Student: The target is FAD assembly factor SdhE from a Rhodobiaceae bacterium: MNKILIRKLIYRSWHRGTKELDMILGNFAESNLHNLNETELNEYLVILDEEDPDLYQWLVNNQNPNKNIDMNIINKIRNFINDNKISYD

The starting minibinder is: VRRLIRAVRRQYRRVRGRISREMQRAVEAFLRAVERVAPGPGEGWEENLKRHLNRVGAAFIAQPNRGDRGIHRLYVLTVDLFFEVVAENQ

Here is the predicted structure of the unmutated complex.
Amino acid sequence: MNKILIRKLIYRSWHRGTKELDMILGNFAESNLHNLNETELNEYLVILDEEDPDLYQWLVNNQNPNKNIDMNIINKIRNFINDNKISYD
Amino acid sequence: VRRLIRAVRRQYRRVRGRISREMQRAVEAFLRAVERVAPGPGEGWEENLKRHLNRVGAAFIAQPNRGDRGIHRLYVLTVDLFFEVVAENQ
């Protein structure tokens, strides 16, 4: 059972300290992590360990990572952003 | 739990000289609160420990140098420790 992992990932999604990323990742996590399998949850954990400037470039500015990052999770987050219009430009 | 406590203390020693007094106090208070977790009539231990974690987070966010990978690692380890304590006391 991955309930504790999901709780941790939700907490970390809300507590990065960049208002825009907190809103993006926190809302994504609340709505979507319960639907992810264990492999996808671990991929999300890897994404959360990345630095805020990189995440902002990948998620908000649609820049592709220049490292081995799972684009499945990135695309899910990008689609969530587009579907929910959560960015404050 | 004890392995993560040691990891937090080790990382804290590495970065202590370059974090604020507020973050120093918050990390030390969090570790003391972890050491005091006890089962039984003291419901609210999780909420109390979470308040200490939130103070560490607030102090971390306030660091001008929070992009330092060692300081970031200290913060991540405190979060990991909190959730390990939660998992072990279910």
């Amino acid at each position: 059972m991955n309930k504790i992992l999901i709780r941790k990932l939700i907490y970390r999604s809300w507590h990065r300290g960049t208002k825009e990323l907190d809103m993006i990742l926190g809302n994504f996590a609340e709505s979507n992590l319960h639907n992810l399998n264990e492999t996808e949850l671990n991929e999300y954990l890897v994404i959360l360990d990345e630095e805020d400037p990189d995440l902002y470039q990948w998620l908000v500015n649609n820049q592709n990572p220049n490292k081995n990052i799972d684009m499945n999770i990135i695309n899910k987050i990008r689609n969530f952003i587009n579907d929910n219009k959560i960015s404050y430009d | 739990v004890r392995r993560l406590i040691r990891a937090v203390r080790r990382q804290y020693r590495r970065v202590r000289g370059r974090i604020s007094r507020e973050m120093q106090r918050a990390v030390e208070a969090f570790l003391r609160a972890v050491e005091r977790v006890a089962p039984g009539p003291g419901e609210g231990w999780e909420e109390n420990l979470k308040r200490h974690l939130n103070r560490v987070g607030a102090a971390f966010i306030a660091q001008p140098n929070r992009g330092d990978r060692g300081i970031h690692r200290l913060y991540v380890l405190t979060v990991d420790l909190f959730f390990e304590v939660v998992a072990e006391n279910q």

Tutor: All structures and binding effects here come from computation, not measurement.

Student: Tell me plainly whether E46W+D80Y+F83Y helps or harms predicted binding.

Tutor: It harms it greatly. The binder's Glu46 and Asp80 form salt bridges with target Arg7 and Lys8, while its Phe83 rests against target Ile4, Arg7, Lys8 and Tyr11. The variant has no reliable pose, perhaps because it removes both charges and adds a hydroxyl to a well-packed ring. The starting design remains the incumbent, our best so far.

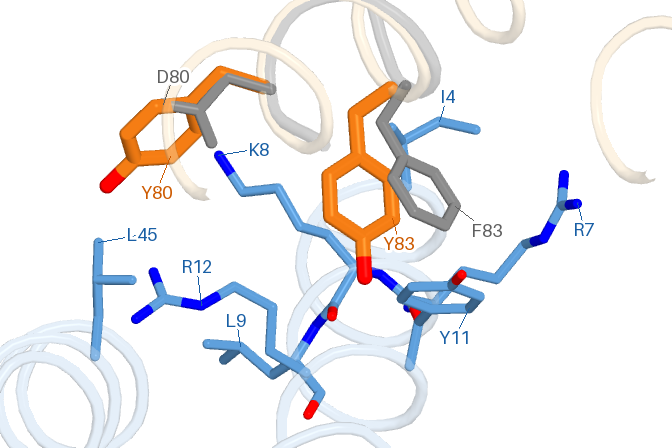
F83Y and D80Y overlaid on the earlier pose near target Arg7, Lys8 and Tyr11, with old side chains gray, new ones orange and target residues blue. Only one of the repeated predictions is pictured each time, with dashes for its possible hydrogen bonds; only those that persist from model to model count as bonds in the text.

Student: Would E35R+G57A help or hurt the interaction?

Tutor: Help, by a large predicted margin, so both mutations carry forward. Gly57 has no steady contact, whereas Ala57, in the binder's third helix, meets target Tyr11 and His15. Binder Ile61 also gains contact with target His15, and binder Arg66 hydrogen-bonds to the target's Gly17 backbone. The added methyl plausibly fills a gap and steadies the helix. Position 35 makes no lasting contact either way, but neither mutation is tested alone.

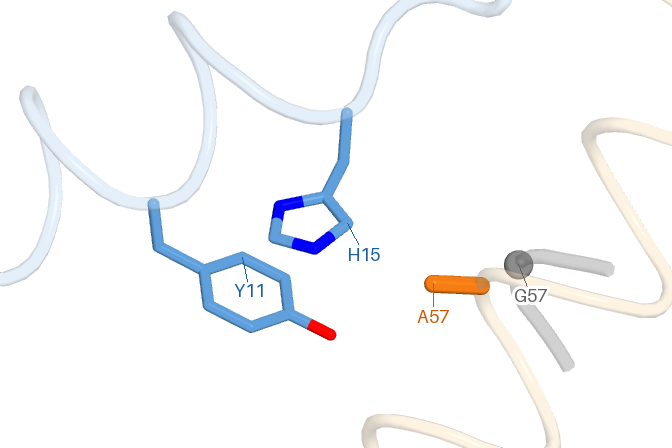
G57A beside target Tyr11 and His15.

Student: Does I61D+Y75F give the target a stronger partner than the incumbent?

Tutor: No, a much weaker one is predicted. Binder Ile61 lies against target His15 and Gly17, and aspartate holds neither. Binder Phe75 touches His15 but lacks the hydroxyl that Tyr75 offers its backbone. The pose shifts, and binder Arg66 loses its hydrogen bond too.

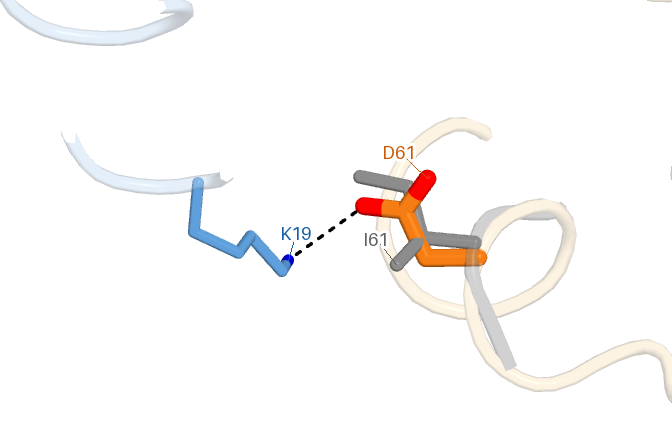
I61D with target Lys19, the old binder overlaid on the new pose.

Student: Does L53V+I61E+V76W help or harm binding?

Tutor: It harms predicted binding badly. All three positions keep their target neighbors, but Glu61 brings a negative charge near target Asp22, which probably repels it. Binder Lys50 and Val79 also lose contact with target Tyr11 and Arg12, respectively. A new salt bridge from binder Asp80 to Arg12 does not compensate.

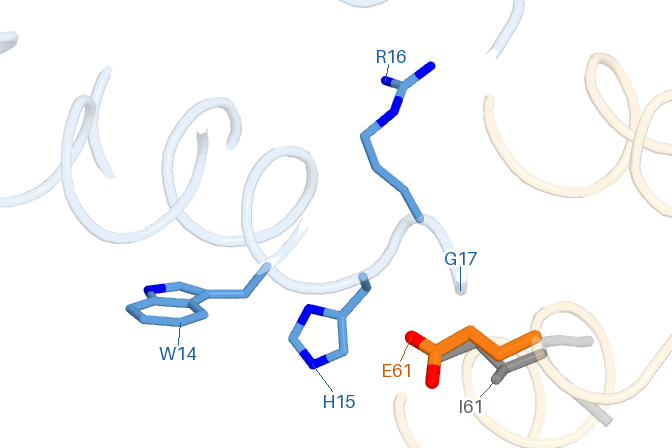
I61E with target Trp14, His15, Arg16 and Gly17.

Student: Would N54E+Q90M help or hurt?

Tutor: Hurt, and considerably, in the predictions. Like Asn54, binder Glu54 hydrogen-bonds to target Tyr11. At the binder's tail, Gln90 grazes target Ile4 and Arg7, and Met90 grazes only Ile4. These small differences do not explain so large a drop.

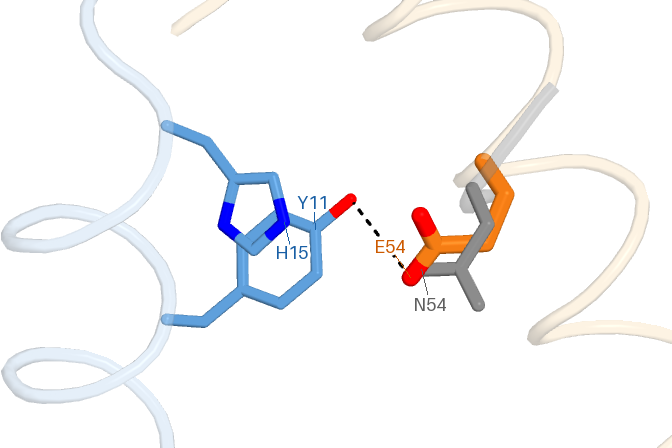
N54E beside target Tyr11 and His15.

Student: Does K50N+R69K+F83K make a stronger partner?

Tutor: No, it is predicted to be far weaker, with no dependable placement. In the incumbent, Lys50 leans on target Tyr11, Arg69 brushes target Asp49 and Glu51, and Phe83 covers the target helix from Ile4 to Tyr11. Lys83 would put a positive charge beside target Arg7 and Lys8, a likely liability, though the other mutations may contribute.

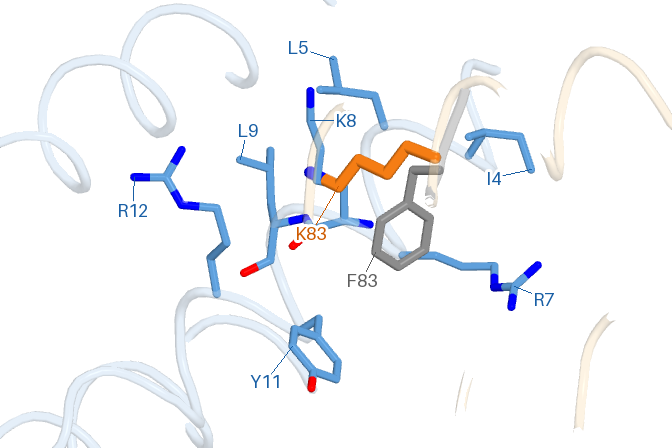
F83K overlaid on the earlier pose near target Ile4, Arg7, Lys8 and Tyr11.

Student: Tell me whether I61V+R66G helps or harms.

Tutor: It substantially harms modelled binding. The shorter Val61 still reaches target Gly17 but loses His15. In the binder's loop, Gly66 gives up both the packing and the backbone hydrogen bond that arginine makes with Gly17. Together they seem to loosen the hold on this target loop.

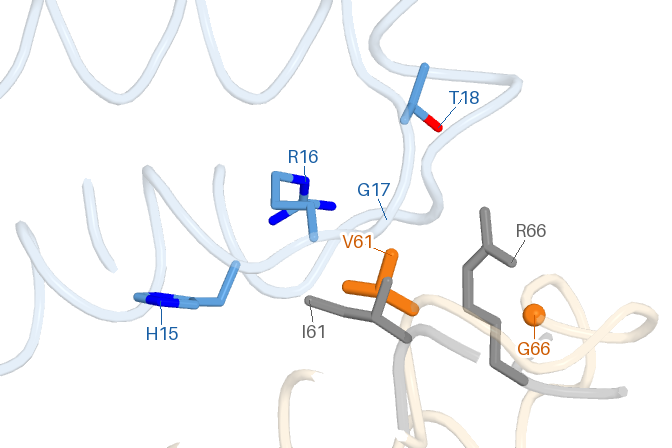
I61V and R66G with target His15, Arg16, Gly17 and Thr18.

Student: Would E46L+R66S+A87L help or hurt the interaction?

Tutor: Hurt, severely, and the prediction settles on no clear pose. Leu46 cannot keep the salt bridge to target Arg7, and Ser66 has far less reach than arginine toward target Gly17. Leu87 may also crowd target Ile4, where alanine fits.

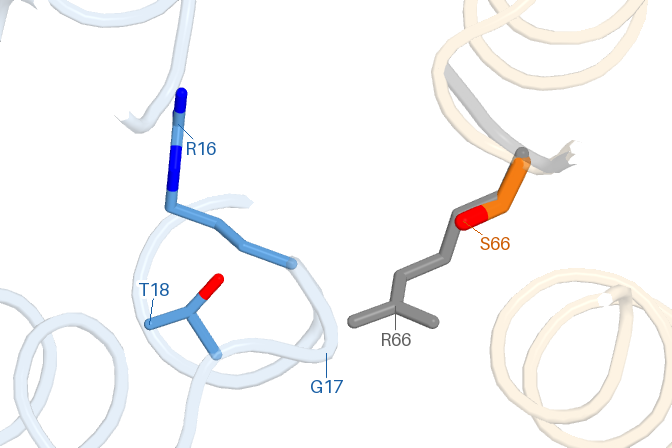
R66S overlaid on the earlier pose near target Arg16, Gly17 and Thr18.

Student: Is A57L+D80T a stronger partner than the incumbent?

Tutor: No, a far weaker one is expected, and its pose is uncertain. Leucine may be too large for the space Ala57 occupies against target Tyr11 and His15. Neutral threonine, meanwhile, cannot replace the salt bridge from Asp80 to target Lys8.

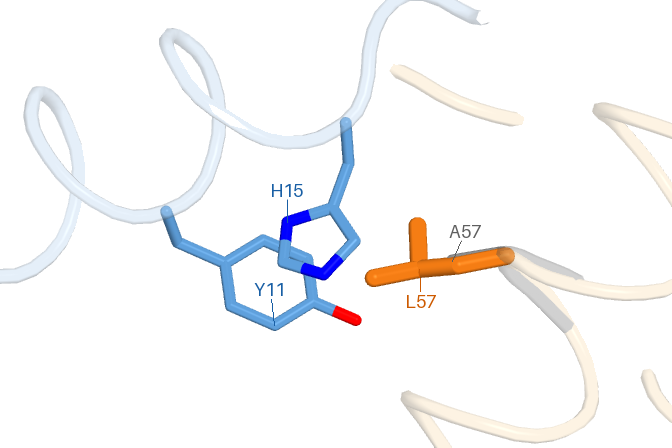
A57L overlaid on the earlier pose beside target Tyr11 and His15.

Student: Does D80E+F83M help or harm binding?

Tutor: It harms predicted binding sharply, leaving no trustworthy pose. Glu80 keeps the charge that pairs with target Lys8 but is longer. Met83 stays hydrophobic but lacks the flat ring that spans target Ile4 to Tyr11. This suggests that shape matters here as well as chemical class.

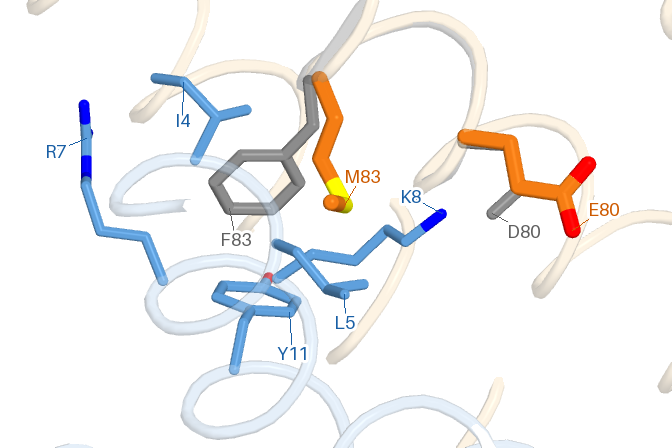
F83M and D80E overlaid on the earlier pose near target Ile4, Arg7, Lys8 and Tyr11.

Student: Would V27I+I61K help or hurt?

Tutor: Hurt, by a wide computed margin. Lys61 keeps target His15 and gains a salt bridge to target Asp22, but loses Gly17, while binder Val79 loses target Lys8. Position 27 has no steady target contact before or after, though it could affect the fold. A new salt bridge does not guarantee a better design.

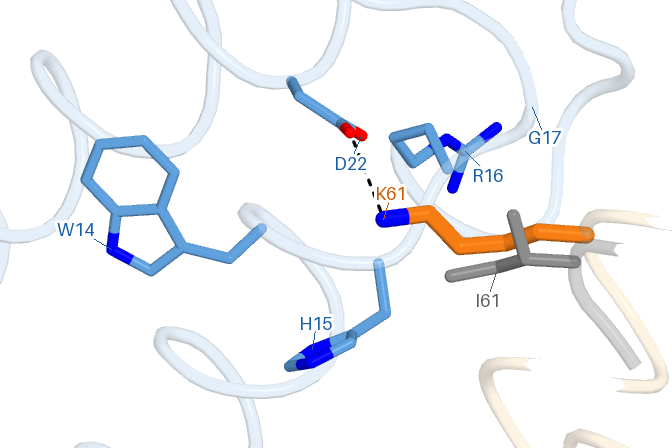
I61K with target His15, Gly17 and Asp22.

Student: Does A57G+R66Q+Y75D give the target a stronger partner?

Tutor: No, a much weaker one in the predictions, with no convincing pose. It removes the methyl against target Tyr11 and His15, and replaces the residues that hydrogen-bond to the target backbone at Gly17 and His15. The individual costs cannot be separated.

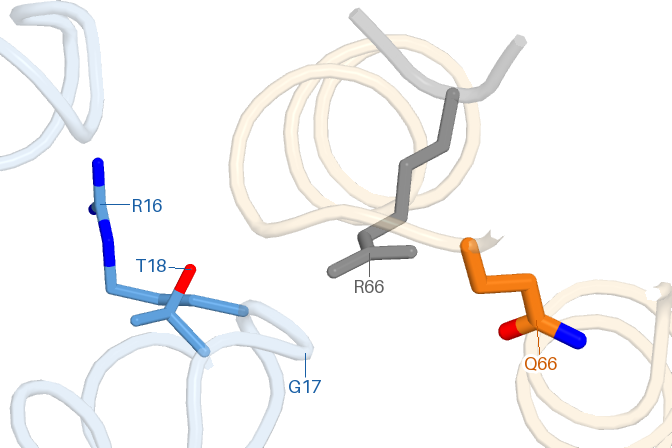
R66Q overlaid on the earlier pose near target Arg16, Gly17 and Thr18.

Student: Tell me plainly whether R18Q+M23F+Y75M helps or harms.

Tutor: It helps predicted binding, and all three mutations join the incumbent. Met75 only skims target Tyr11 and His15, giving up tyrosine's backbone hydrogen bond, but binder Phe60 now settles against target His15 and Arg16. Binder Arg66 moves its backbone hydrogen bond from target Gly17 to Arg16 and pairs with target Asp22. Binder Ile61 and Val79 lose some packing, and positions 18 and 23 still make no steady target contact. The gain may come from a better fit around the target loop, but no single mutation can claim it.

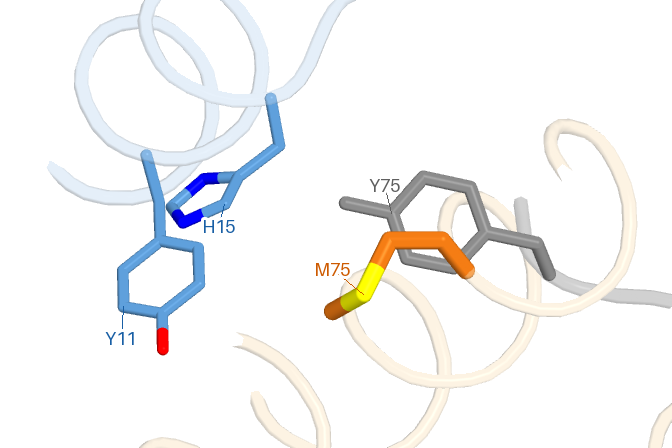
Y75M beside target Tyr11 and His15.

Student: Would K50F+T78I help or hurt the interaction?

Tutor: Neither, really: predicted binding is about the same, so the incumbent stays. Phe50 lies against target Tyr11 as lysine does, and removes a positive charge near target Arg7. Position 78 stays out of steady contact. The contacts do not show why relieving that apparent repulsion brings no gain.

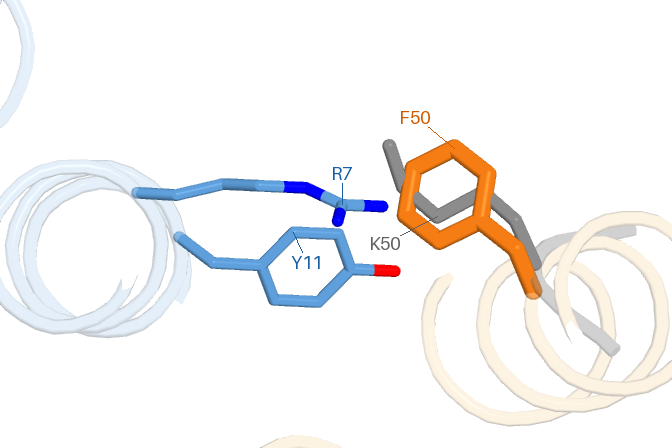
K50F beside target Arg7 and Tyr11.

Student: Is R66T+A87M a stronger partner than the incumbent?

Tutor: No, it is modelled as far weaker. Binder Arg66 engages target Arg16, Gly17, Thr18 and Asp22, whereas threonine reaches only Gly17, through packing and a backbone hydrogen bond. Met87 loses alanine's light touch on target Ile4. Binder Phe60 and His72 also lose interactions with target His15, as does binder Arg69 with target Glu51, suggesting that the whole region loosens.

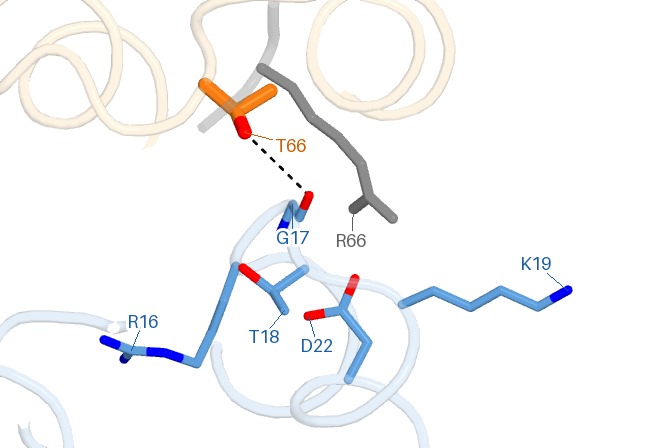
R66T with target Arg16, Gly17, Thr18 and Asp22.

Student: Does E46D+F83Q help or harm binding?

Tutor: It harms computed binding heavily, and no reliable pose emerges. Asp46 keeps glutamate's charge but may be too short to reach target Arg7. Polar Gln83 is probably a poor substitute for the ring against target Ile4, Arg7, Lys8 and Tyr11.

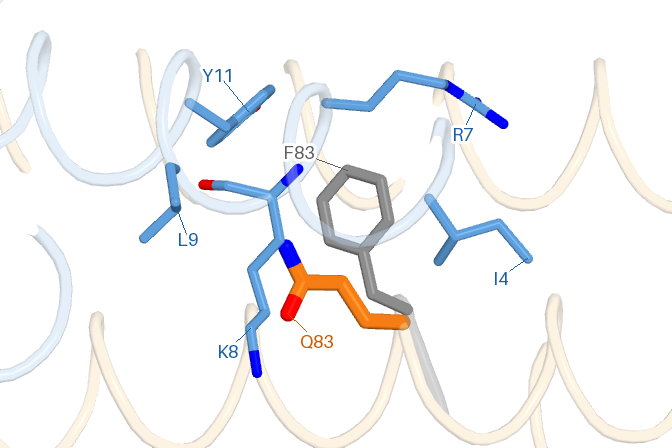
F83Q overlaid on the earlier pose near target Ile4, Arg7, Lys8 and Tyr11.

Student: Would R66N+V76T+Q90D help or hurt?

Tutor: Hurt, with a large predicted loss. Asn66 reduces arginine's network to a glancing contact with target Gly17. Thr76, like valine, only brushes target Arg12, and Asp90 makes less contact with target Ile4 than glutamine does. Binder Phe60, Arg69 and His72 lose the same interactions as in the Thr66 variant, which hints that Arg66 supports them.

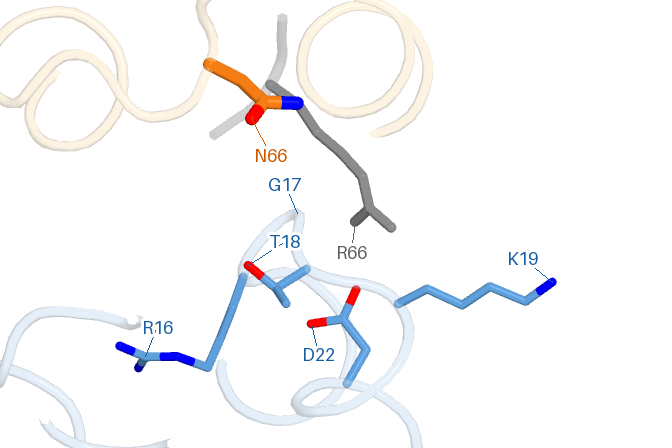
R66N with target Arg16, Gly17, Thr18 and Asp22.

Student: Which design comes out best overall?

Tutor: The one carrying R18Q+M23F+E35R+G57A+Y75M, predicted to bind far better than the start and with a confidently modelled interface: VRRLIRAVRRQYRRVRGQISREFQRAVEAFLRAVRRVAPGPGEGWEENLKRHLNRVAAAFIAQPNRGDRGIHRLMVLTVDLFFEVVAENQ

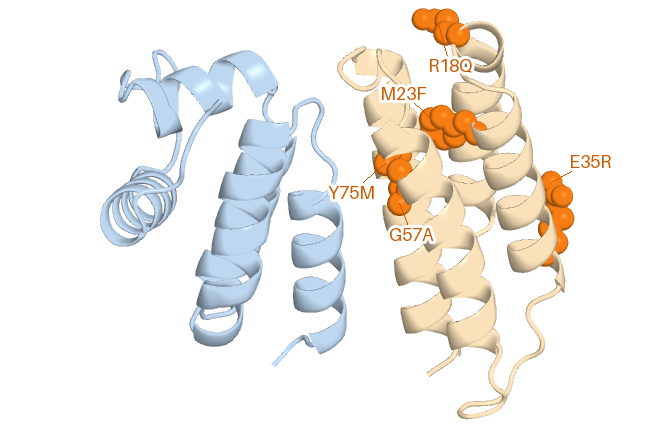
The whole final complex, with the target pale blue, the binder pale orange and side chains that differ from the start as orange spheres.

Student: What does this target want from a binder?

Tutor: The predictions favor a hold on two neighboring patches, although every variant combines mutations, so preferences at single positions are inferences. Along the target helix bearing Ile4, Arg7, Lys8, Tyr11 and Arg12, they favor an aromatic ring flanked by acids: binder Phe83, with Glu46 and Asp80 pairing with the target's positive charges. Binder Leu53, Asn54 and Val79 surround Tyr11, and a small alanine suits position 57.

At the target loop from His15 to Thr18, they favor hydrophobic packing from binder Phe60 and Ile61, a backbone hydrogen bond from binder His72, and the long, positive Arg66, which also reaches target Asp22. Binder position 50 appears to accept lysine or phenylalanine, and position 75 can do without its hydrogen bond.

The predictions argue against replacing the binder's Phe83, removing or resizing its acids at 46 and 80, adding bulk at 57, putting either charge at 61, or shortening Arg66.